The starting design is a helical minibinder of 94 residues, modelled against a DUF1499 domain-containing protein from Oceanospirillaceae. Every structure and binding outcome described here is computed rather than measured.

Target sequence: MKKNSRLTWWIPALLYLAGCSSQAPSDLGLHDGRLAPCPGTPNCVGSEYPDSAEWVAPLNFSDPAPQAWARLQARVQAQGGQIESVSDIYMWATYRSKLLRFIDDVEFRLDAEQQRIQLRSASRLGYSDLGVNRERIEALRSTFATE

Starting design: GDEEIEERLEVVEEKGQEALEQNLSPEEMQDVLRELSQDMISIIKSMSPEQRRRYASEFVEFYRDAFFLAQMSRALNEALQELMEELRELIESI

Predicted starting complex, target first:
């Protein structure tokens, strides 16, 4: 590496963001049958806990649950999400920003009995996401509603 | 249509990634971010309301990236200005 300090001013920040955000958080998955609550920071939104400040509505559907679940998977991929794992009732996807490579984890839990899909969208790093996780969910809600 | 919009968004992304690979000063990075933001605004203005809703999450993600990169470059510029001011004061005290 040359001794040019201009080149290095942002490299440590990018390495910090990339290095710290590459490890999947331990709160992924279902815990007592539900997605984890948001930790209270504005870079997380979730539907499982309606009284929280981070609350967003679940995704509602009226078609058969297997069809709604498959549609959600297609919409997540079309939105640029990478599906990391999926089962009959749980899905985990990641979204990575183009420049600073922020990683956001988006999780879904199928509630076929209530005909809704619970969700959680959270950034791995930082305090504020400037509204990214909420906007992602609202954009997904719009495309999920159309067949 | 959407294909043209996606190509234009890809160009903005490529410019930003190339800037991060270059040896830019904080001031030069802020100039690049201004250009990229102007490009993004132009793309949004060319869209129908329906297109804007479809691509809204792309705009917010770009904004998050650009905002933090601009803040980092601004913080370094401020620190450099403070150091230059301290140096000037030391020299003048001789």
């Amino acid at each position: 590496m040359k001794k040019n300090s201009r080149l290095t001013w942002w490299i440590p920040a990018l390495l910090y963001l990339a290095g710290c955000s590459s490890q999947a958080p331990s709160d992924l998955g279902l815990h007592d049958g539900r997605l984890a609550p948001c930790p209270g920071t504005p870079n997380c939104v979730g539907s499982e806990y309606p009284d929280s400040a981070e609350w967003v509505a679940p995704l509602n559907f009226s078609d058969p649950a297997p069809q709604a679940w498959a549609r959600l998977q297609a919409r997540v991929q079309a939105q640029g999400g990478q599906i990391e794992s999926v089962s009959d009732i749980y899905m985990w996807a990641t979204y990575r920003s183009k420049l600073l490579r922020f990683i956001d984890d988006v999780e879904f839990r199928l509630d076929a009995e209530q005909q809704r899909i619970q969700l959680r969208s959270a950034s791995r790093l930082g305090y504020s996401d400037l509204g990214v996780n909420r906007e992602r969910i609202e954009a997904l809600r719009s495309t999920f509603a159309t067949e | 249509g959407d294909e043209e919009i996606e190509e234009r968004l890809e160009v903005v992304e490529e410019k930003g990634q190339e800037a991060l690979e270059q040896n830019l000063s904080p001031e030069e990075m802020q100039d690049v971010l201004r250009e990229l933001s102007q490009d993004m605004i132009s793309i949004i203005k060319s869209m129908s309301p329906e297109q804007r809703r479809r691509y809204a999450s792309e705009f917010v993600e770009f904004y998050r990236d650009a905002f933090f990169l601009a803040q980092m470059s601004r913080a370094l510029n401020e620190a450099l200005q403070e150091l230059m001011e301290e140096l000037r004061e030391l020299i003048e005290s001789i």

The binder's third helix supplies most of the interface. Its Arg64 pairs with target Asp104, its Asp65 hydrogen-bonds to the target stretch from Ser97 to Leu100, and its Tyr63, Phe67 and Phe68 gather around target Leu130. The first helix lies against target Lys98, Leu99 and Trp10, while the second reaches target Arg6 and Trp9. Each trial edits the best design so far, called the parent sequence. Edits always refer to binder residues.

Against the parent sequence, Ala56→Leu + Leu69→Arg is predicted to make a much poorer binder. Both positions are on the third helix, where Ala56 touches target Glu135 and Leu69 rests against target Trp9 and Leu100. The variant cannot be placed reliably. A charge among those hydrophobic groups is a plausible cause, though the larger side chain at position 56 may contribute.

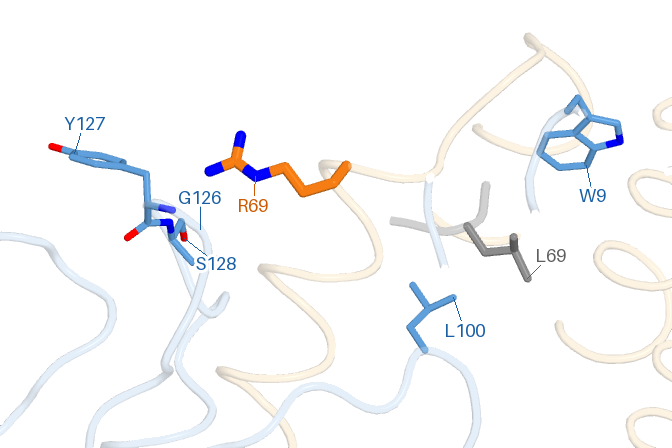
Leu69→Arg is laid onto the parent's pose near target Trp9 and Leu100, with the old side chain gray, the new one orange and target residues blue. These views use one predicted model apiece and draw its polar contacts as dashes; some don't hold up in repeat predictions, and the text doesn't count them.

With Arg64→Tyr + Ser73→Ala, predicted binding goes down sharply. Binder Arg64 forms a salt bridge with target Asp104 and a hydrogen bond with target Ser123, while binder Ser73 touches target Trp9. No dependable pose emerges after the edits. Tyrosine cannot supply the salt bridge, which may explain the drop, but the trial does not separate the two changes.

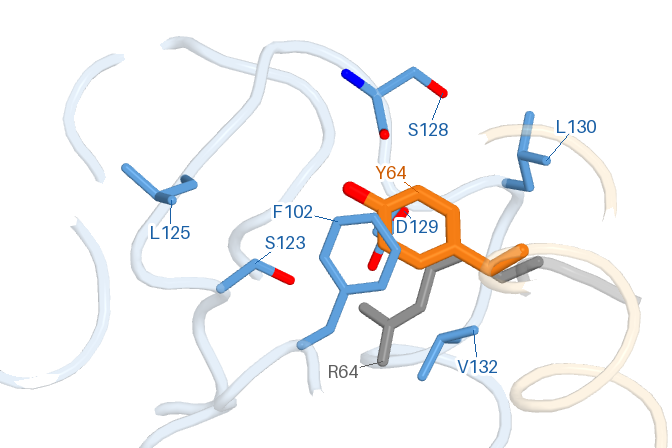
Arg64→Tyr is overlaid on the parent's pose among target Phe102, Ser123, Asp129, Leu130 and Val132.

Judged against the parent sequence, Ser73→Asp confers diminished binding in the prediction. This third-helix position trades its contact with target Trp9 for a salt bridge to target Arg6, and binder Met72 loses its contact with target Leu100. The new charge pair apparently does not repay the lost packing.

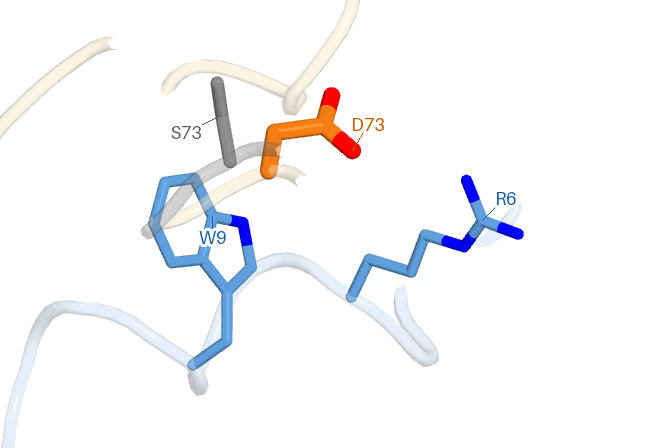
Ser73→Asp is shown with target Arg6 and Trp9.

In comparison to the parent sequence, the binder carrying Glu28→Trp shows a loss of predicted affinity. Glu28, on the second helix, pairs with target Arg6, and a bulky neutral ring cannot keep that salt bridge. This may be the cost, although the variant's placement is too uncertain to say what the tryptophan does.

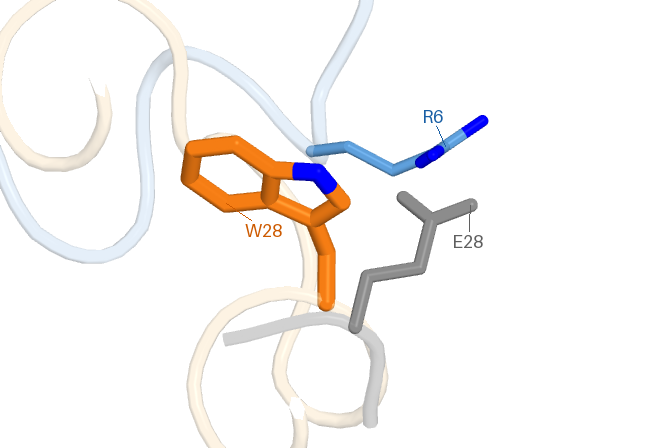
Glu28→Trp is superimposed on the parent's pose beside target Arg6.

Computed affinity after Asp65→Ile is greatly reduced. From the middle of the third helix, Asp65 hydrogen-bonds to target Ser97 and to the backbone of target Lys98, Leu99 and Leu100. An isoleucine side chain can make none of these bonds, and the variant has no well-defined pose. The aspartate probably anchors this loop, since a carboxylate can accept hydrogen bonds from several directions at once.

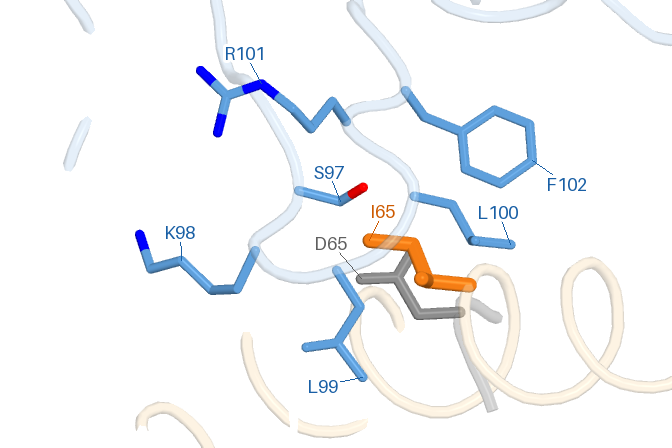
Asp65→Ile is laid onto the parent's pose against target Ser97 through Phe102.

Against the parent sequence, Glu13→Ile is predicted to make a much better binder. The old and new side chains both lie against target Lys98 from the first helix, and isoleucine may better suit the hydrocarbon stem of that lysine. Binder Glu61 also switches its salt bridge from target Arg136 to Lys98, gains contact with target Ser97 and no longer sits near the like charge of target Asp104. Either effect could contribute. This variant becomes the parent sequence.

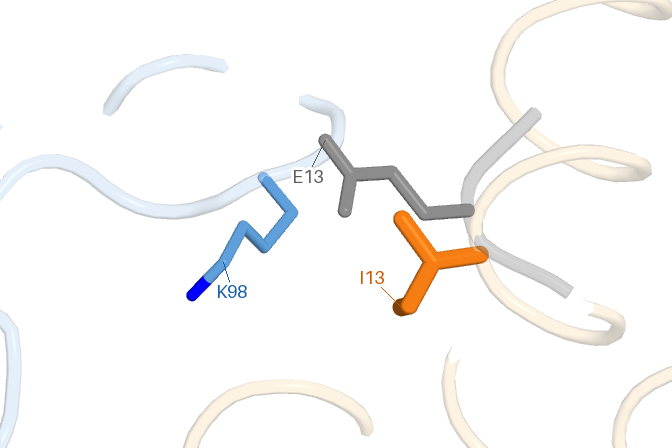
Glu13→Ile is shown beside target Lys98.

With Ala56→Lys + Arg64→Val, modelled binding goes down. Lys56 adds a salt bridge to target Glu135. The short Val64, however, reaches only target Leu130, giving up the arginine's bonds to target Asp104 and Ser123 and its packing against Phe102, Asp129 and Val132. Binder Phe67 and Phe68 also lose touch with target Leu130. These losses seem to outweigh the added charge pair, and the variant is not kept.

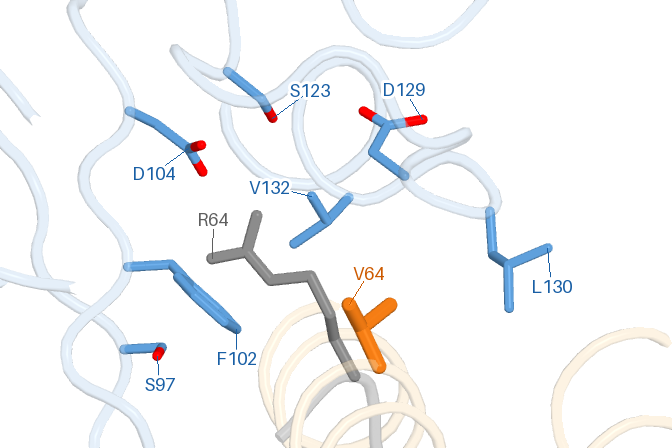
Arg64→Val is shown among target Phe102, Asp104, Ser123, Leu130 and Val132.

Judged against the parent sequence, Met72→Ala confers essentially no change in predicted binding. Near the end of the third helix, methionine contacts target Ala13 and Leu100, whereas alanine contacts target Leu14. Binder Pro26 and Leu69 pick up target Trp10, and binder Asn23 meets target Leu7, which may compensate for the smaller side chain. The parent sequence keeps Met72.

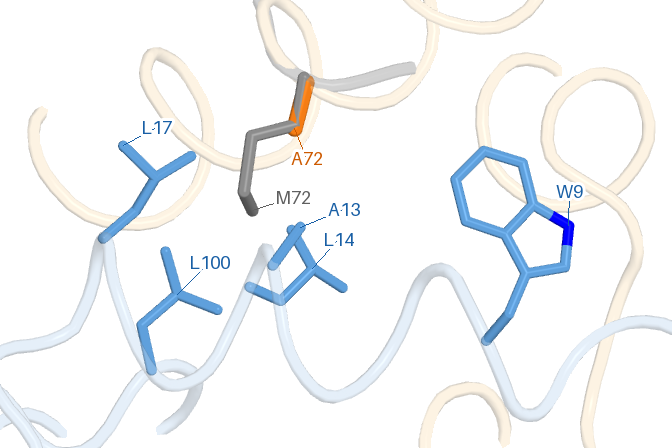
Met72→Ala is shown with target Ala13, Leu14, Leu17 and Leu100.

In comparison to the parent sequence, the binder carrying Ile13→Lys + Leu20→Tyr shows a large loss of computed affinity. On the first helix, Ile13 lies against target Lys98 and Leu20 against target Trp10 and Leu99. The edited binder finds no convincing placement. Lys13 could repel the target lysine, and Tyr20 could crowd its neighbours, but neither edit is isolated here.

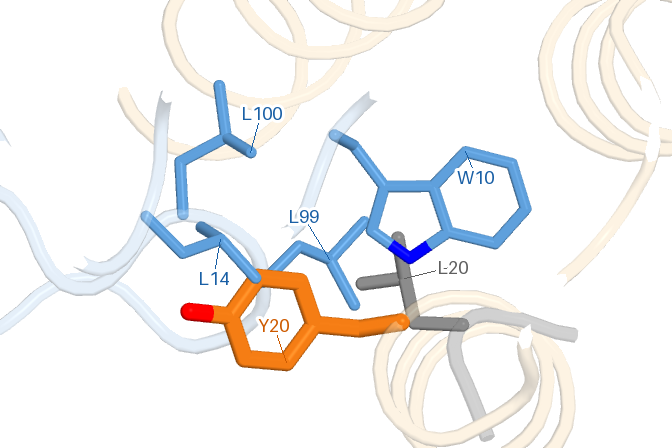
Leu20→Tyr is overlaid on the parent's pose near target Trp10, Leu14, Leu99 and Leu100.

Predicted affinity after Ala56→Lys + Arg74→Gly is improved. Lys56 keeps the alanine's contact with target Glu135 and adds a salt bridge to it. Position 74, in a binder loop, has no persistent target contact as either residue. The salt bridge to target Lys98 also passes from binder Glu61 to Glu58. The pairing with Glu135 is the most visible explanation, although the glycine may share the credit. The result also suggests that Val64 was the liability when Lys56 appeared earlier. Both edits join the parent sequence.

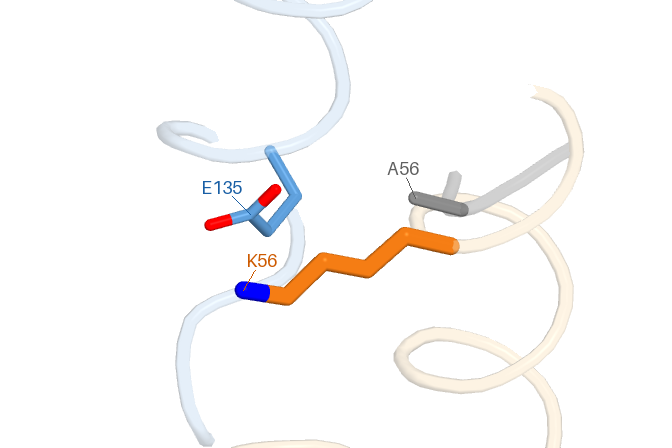
Ala56→Lys is shown beside target Glu135.

Against the parent sequence, Asp65→His is predicted to give a far poorer binder. In this parent, Asp65 bonds to target Ser97 and the backbone of target Leu99 and Leu100. With histidine the binding pose is unresolved. Histidine can form hydrogen bonds, yet it fares as badly as isoleucine did, so the site probably needs the compact shape or negative charge of aspartate.

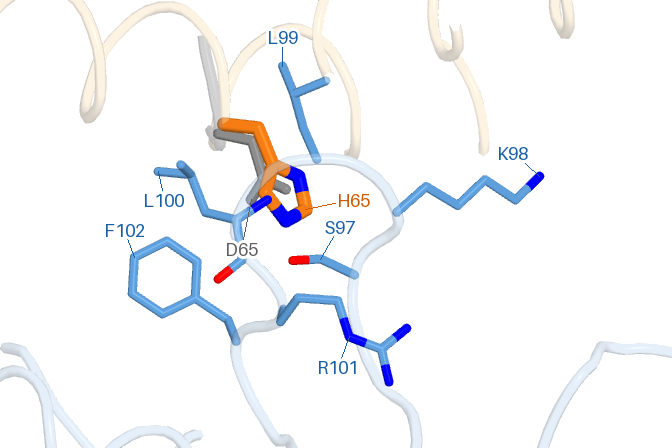
Asp65→His is superimposed on the parent's pose beside target Ser97 through Phe102.

With Lys56→His, expected binding stays about where it is. Histidine still rests against target Glu135 and replaces the salt bridge with a hydrogen bond, while neighbouring binder Ser57 also bonds to that glutamate. One polar arrangement seems able to stand in for the other. Lys56 is retained.

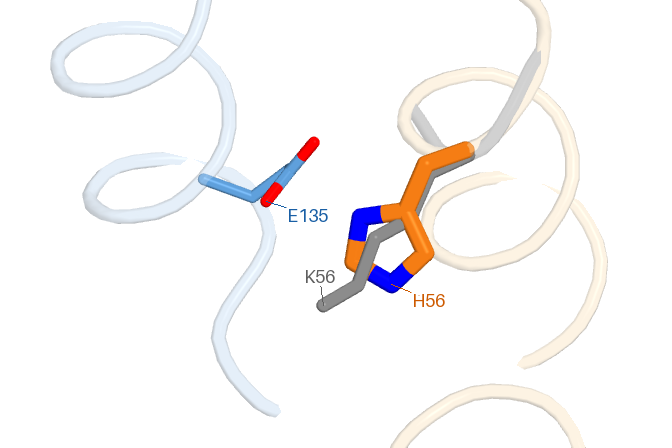
Lys56→His is shown at target Glu135, with the parent binder laid onto the new pose.

Judged against the parent sequence, Phe68→Arg confers greatly diminished binding in the model. The third-helix phenylalanine sits against target Leu100 and Phe102, and the arginine variant yields no trustworthy pose. The likely penalty is the exchange of a nonpolar ring for a charged group that is costly to remove from water.

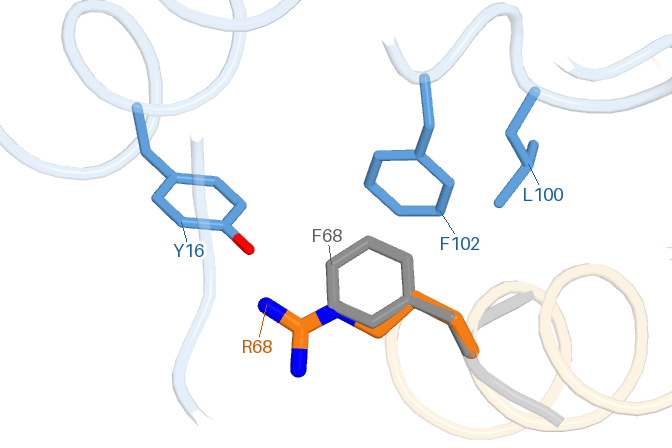
Phe68→Arg is laid onto the parent's pose near target Tyr16, Leu100 and Phe102.

In comparison to the parent sequence, the binder carrying Phe62→Leu shows a gain in predicted affinity. Phe62, on the third helix, makes no lasting contact with the target, and leucine only grazes target Lys98. Nearby, binder Asp65 regains its bond to the Lys98 backbone as binder Glu61 loses its own. Glu61 pairs with target Arg136 again but comes close to target Asp104, and binder Glu58 loses its salt bridge. These mixed changes do not clearly explain the gain. Leu62 is carried forward.

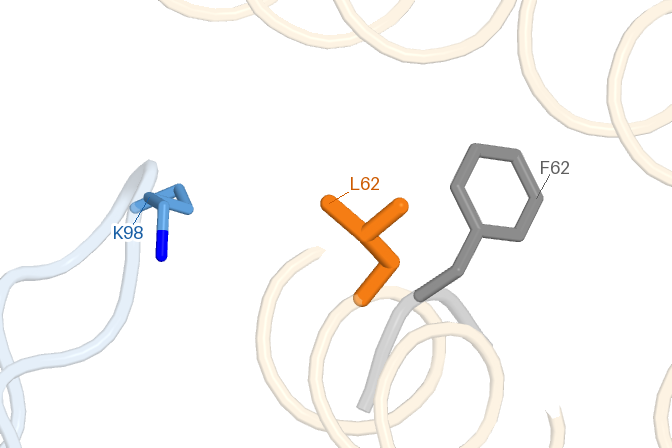
Phe62→Leu is shown with target Lys98.

Modelled affinity after Leu20→Gln is about unchanged. The first-helix leucine nestles against target Trp10, Leu99 and Leu100, whereas glutamine hydrogen-bonds to the backbone of Leu99. The bond appears to offset the lost packing, so this position need not be hydrophobic. The parent sequence keeps Leu20.

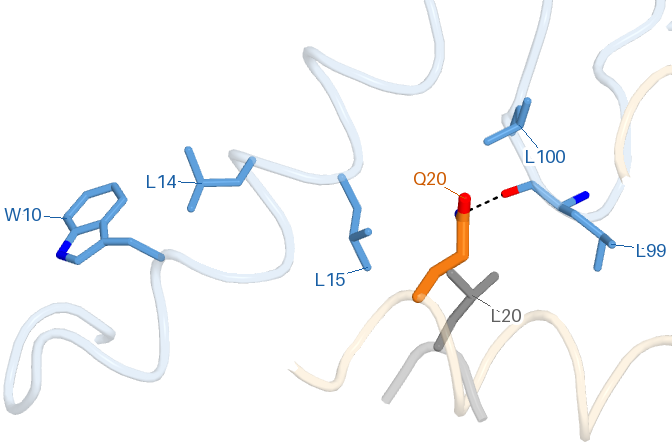
Leu20→Gln is shown among target Trp10, Leu99 and Leu100.

Against the parent sequence, Arg64→Phe + Met72→Ile is predicted to leave the binder much weaker. Phe64 preserves packing against target Phe102, Asp129 and Val132 and adds Leu130, but loses the bonds to target Asp104 and Ser123. Ile72 gives up the methionine's contacts with target Leu14, Leu17 and Leu100, and binder Phe67 and Phe68 come away from target Leu130. Since alanine was tolerated at position 72 in an earlier parent, the missing arginine is the likelier cause, though branched isoleucine may carry its own cost.

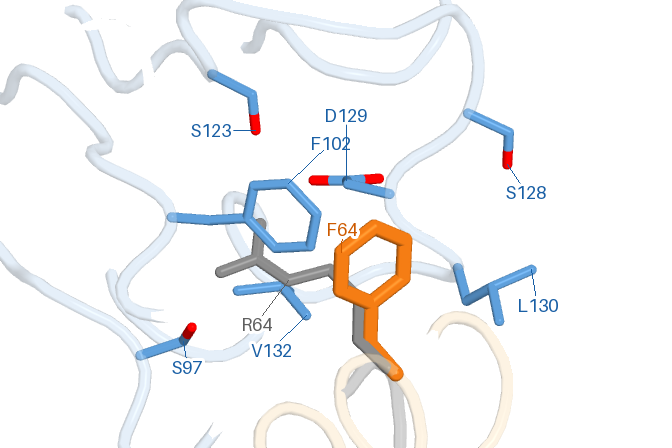
Arg64→Phe is shown among target Phe102, Ser123, Asp129, Leu130 and Val132.

With Leu69→Asn, predicted binding goes down steeply. Leu69 packs against target Leu100 from the third helix, and with the polar amide in its place the binder has no reliable position on the target. Together with the earlier trial containing Arg69, this single edit suggests that the site needs a nonpolar side chain.

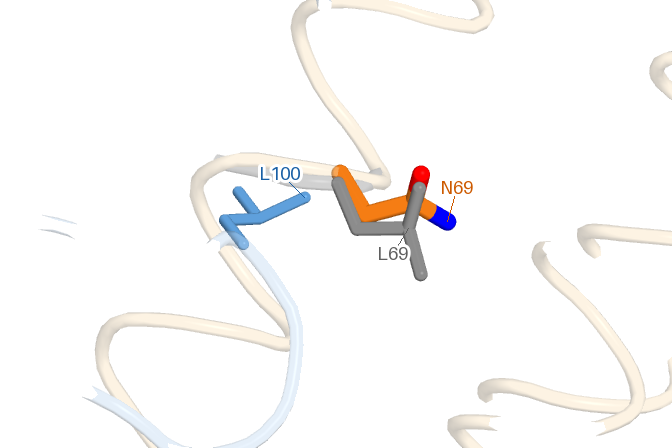
Leu69→Asn is overlaid on the parent's pose beside target Leu100.

The best design of the series carries Glu13→Ile + Ala56→Lys + Phe62→Leu + Arg74→Gly. It is predicted to bind far better than the starting design, and its interface is modelled with confidence.

Final design: GDEEIEERLEVVIEKGQEALEQNLSPEEMQDVLRELSQDMISIIKSMSPEQRRRYKSEFVELYRDAFFLAQMSGALNEALQELMEELRELIESI

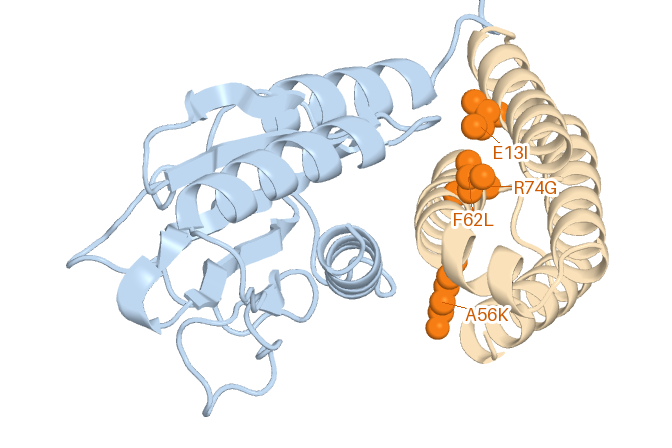
The whole final complex is shown with the target pale blue, the binder pale orange and the side chains that differ from the start as orange spheres.

Against this target, the predictions favor a helix that combines two polar anchors with a hydrophobic face. Binder Asp65 holds the target stretch from Ser97 to Leu100. Binder Arg64 engages target Asp104 and Ser123, though the evidence for it comes only from paired edits. Binder Phe68 and Leu69 supply nonpolar packing around target Leu100 and Phe102, and the aromatic rings at binder positions 63, 67 and 68 cover target Leu130.

Around that core, the predictions favor isoleucine at binder position 13 beside target Lys98, leucine over phenylalanine at 62, and lysine or histidine at 56 facing target Glu135, with the gain there seen only alongside Gly74. There is room for glutamine at 20 or alanine at 72. The changes to avoid are replacing either anchor, putting charged or polar side chains at 68 or 69, and introducing tryptophan at 28, aspartate at 73, or lysine at 13 together with tyrosine at 20.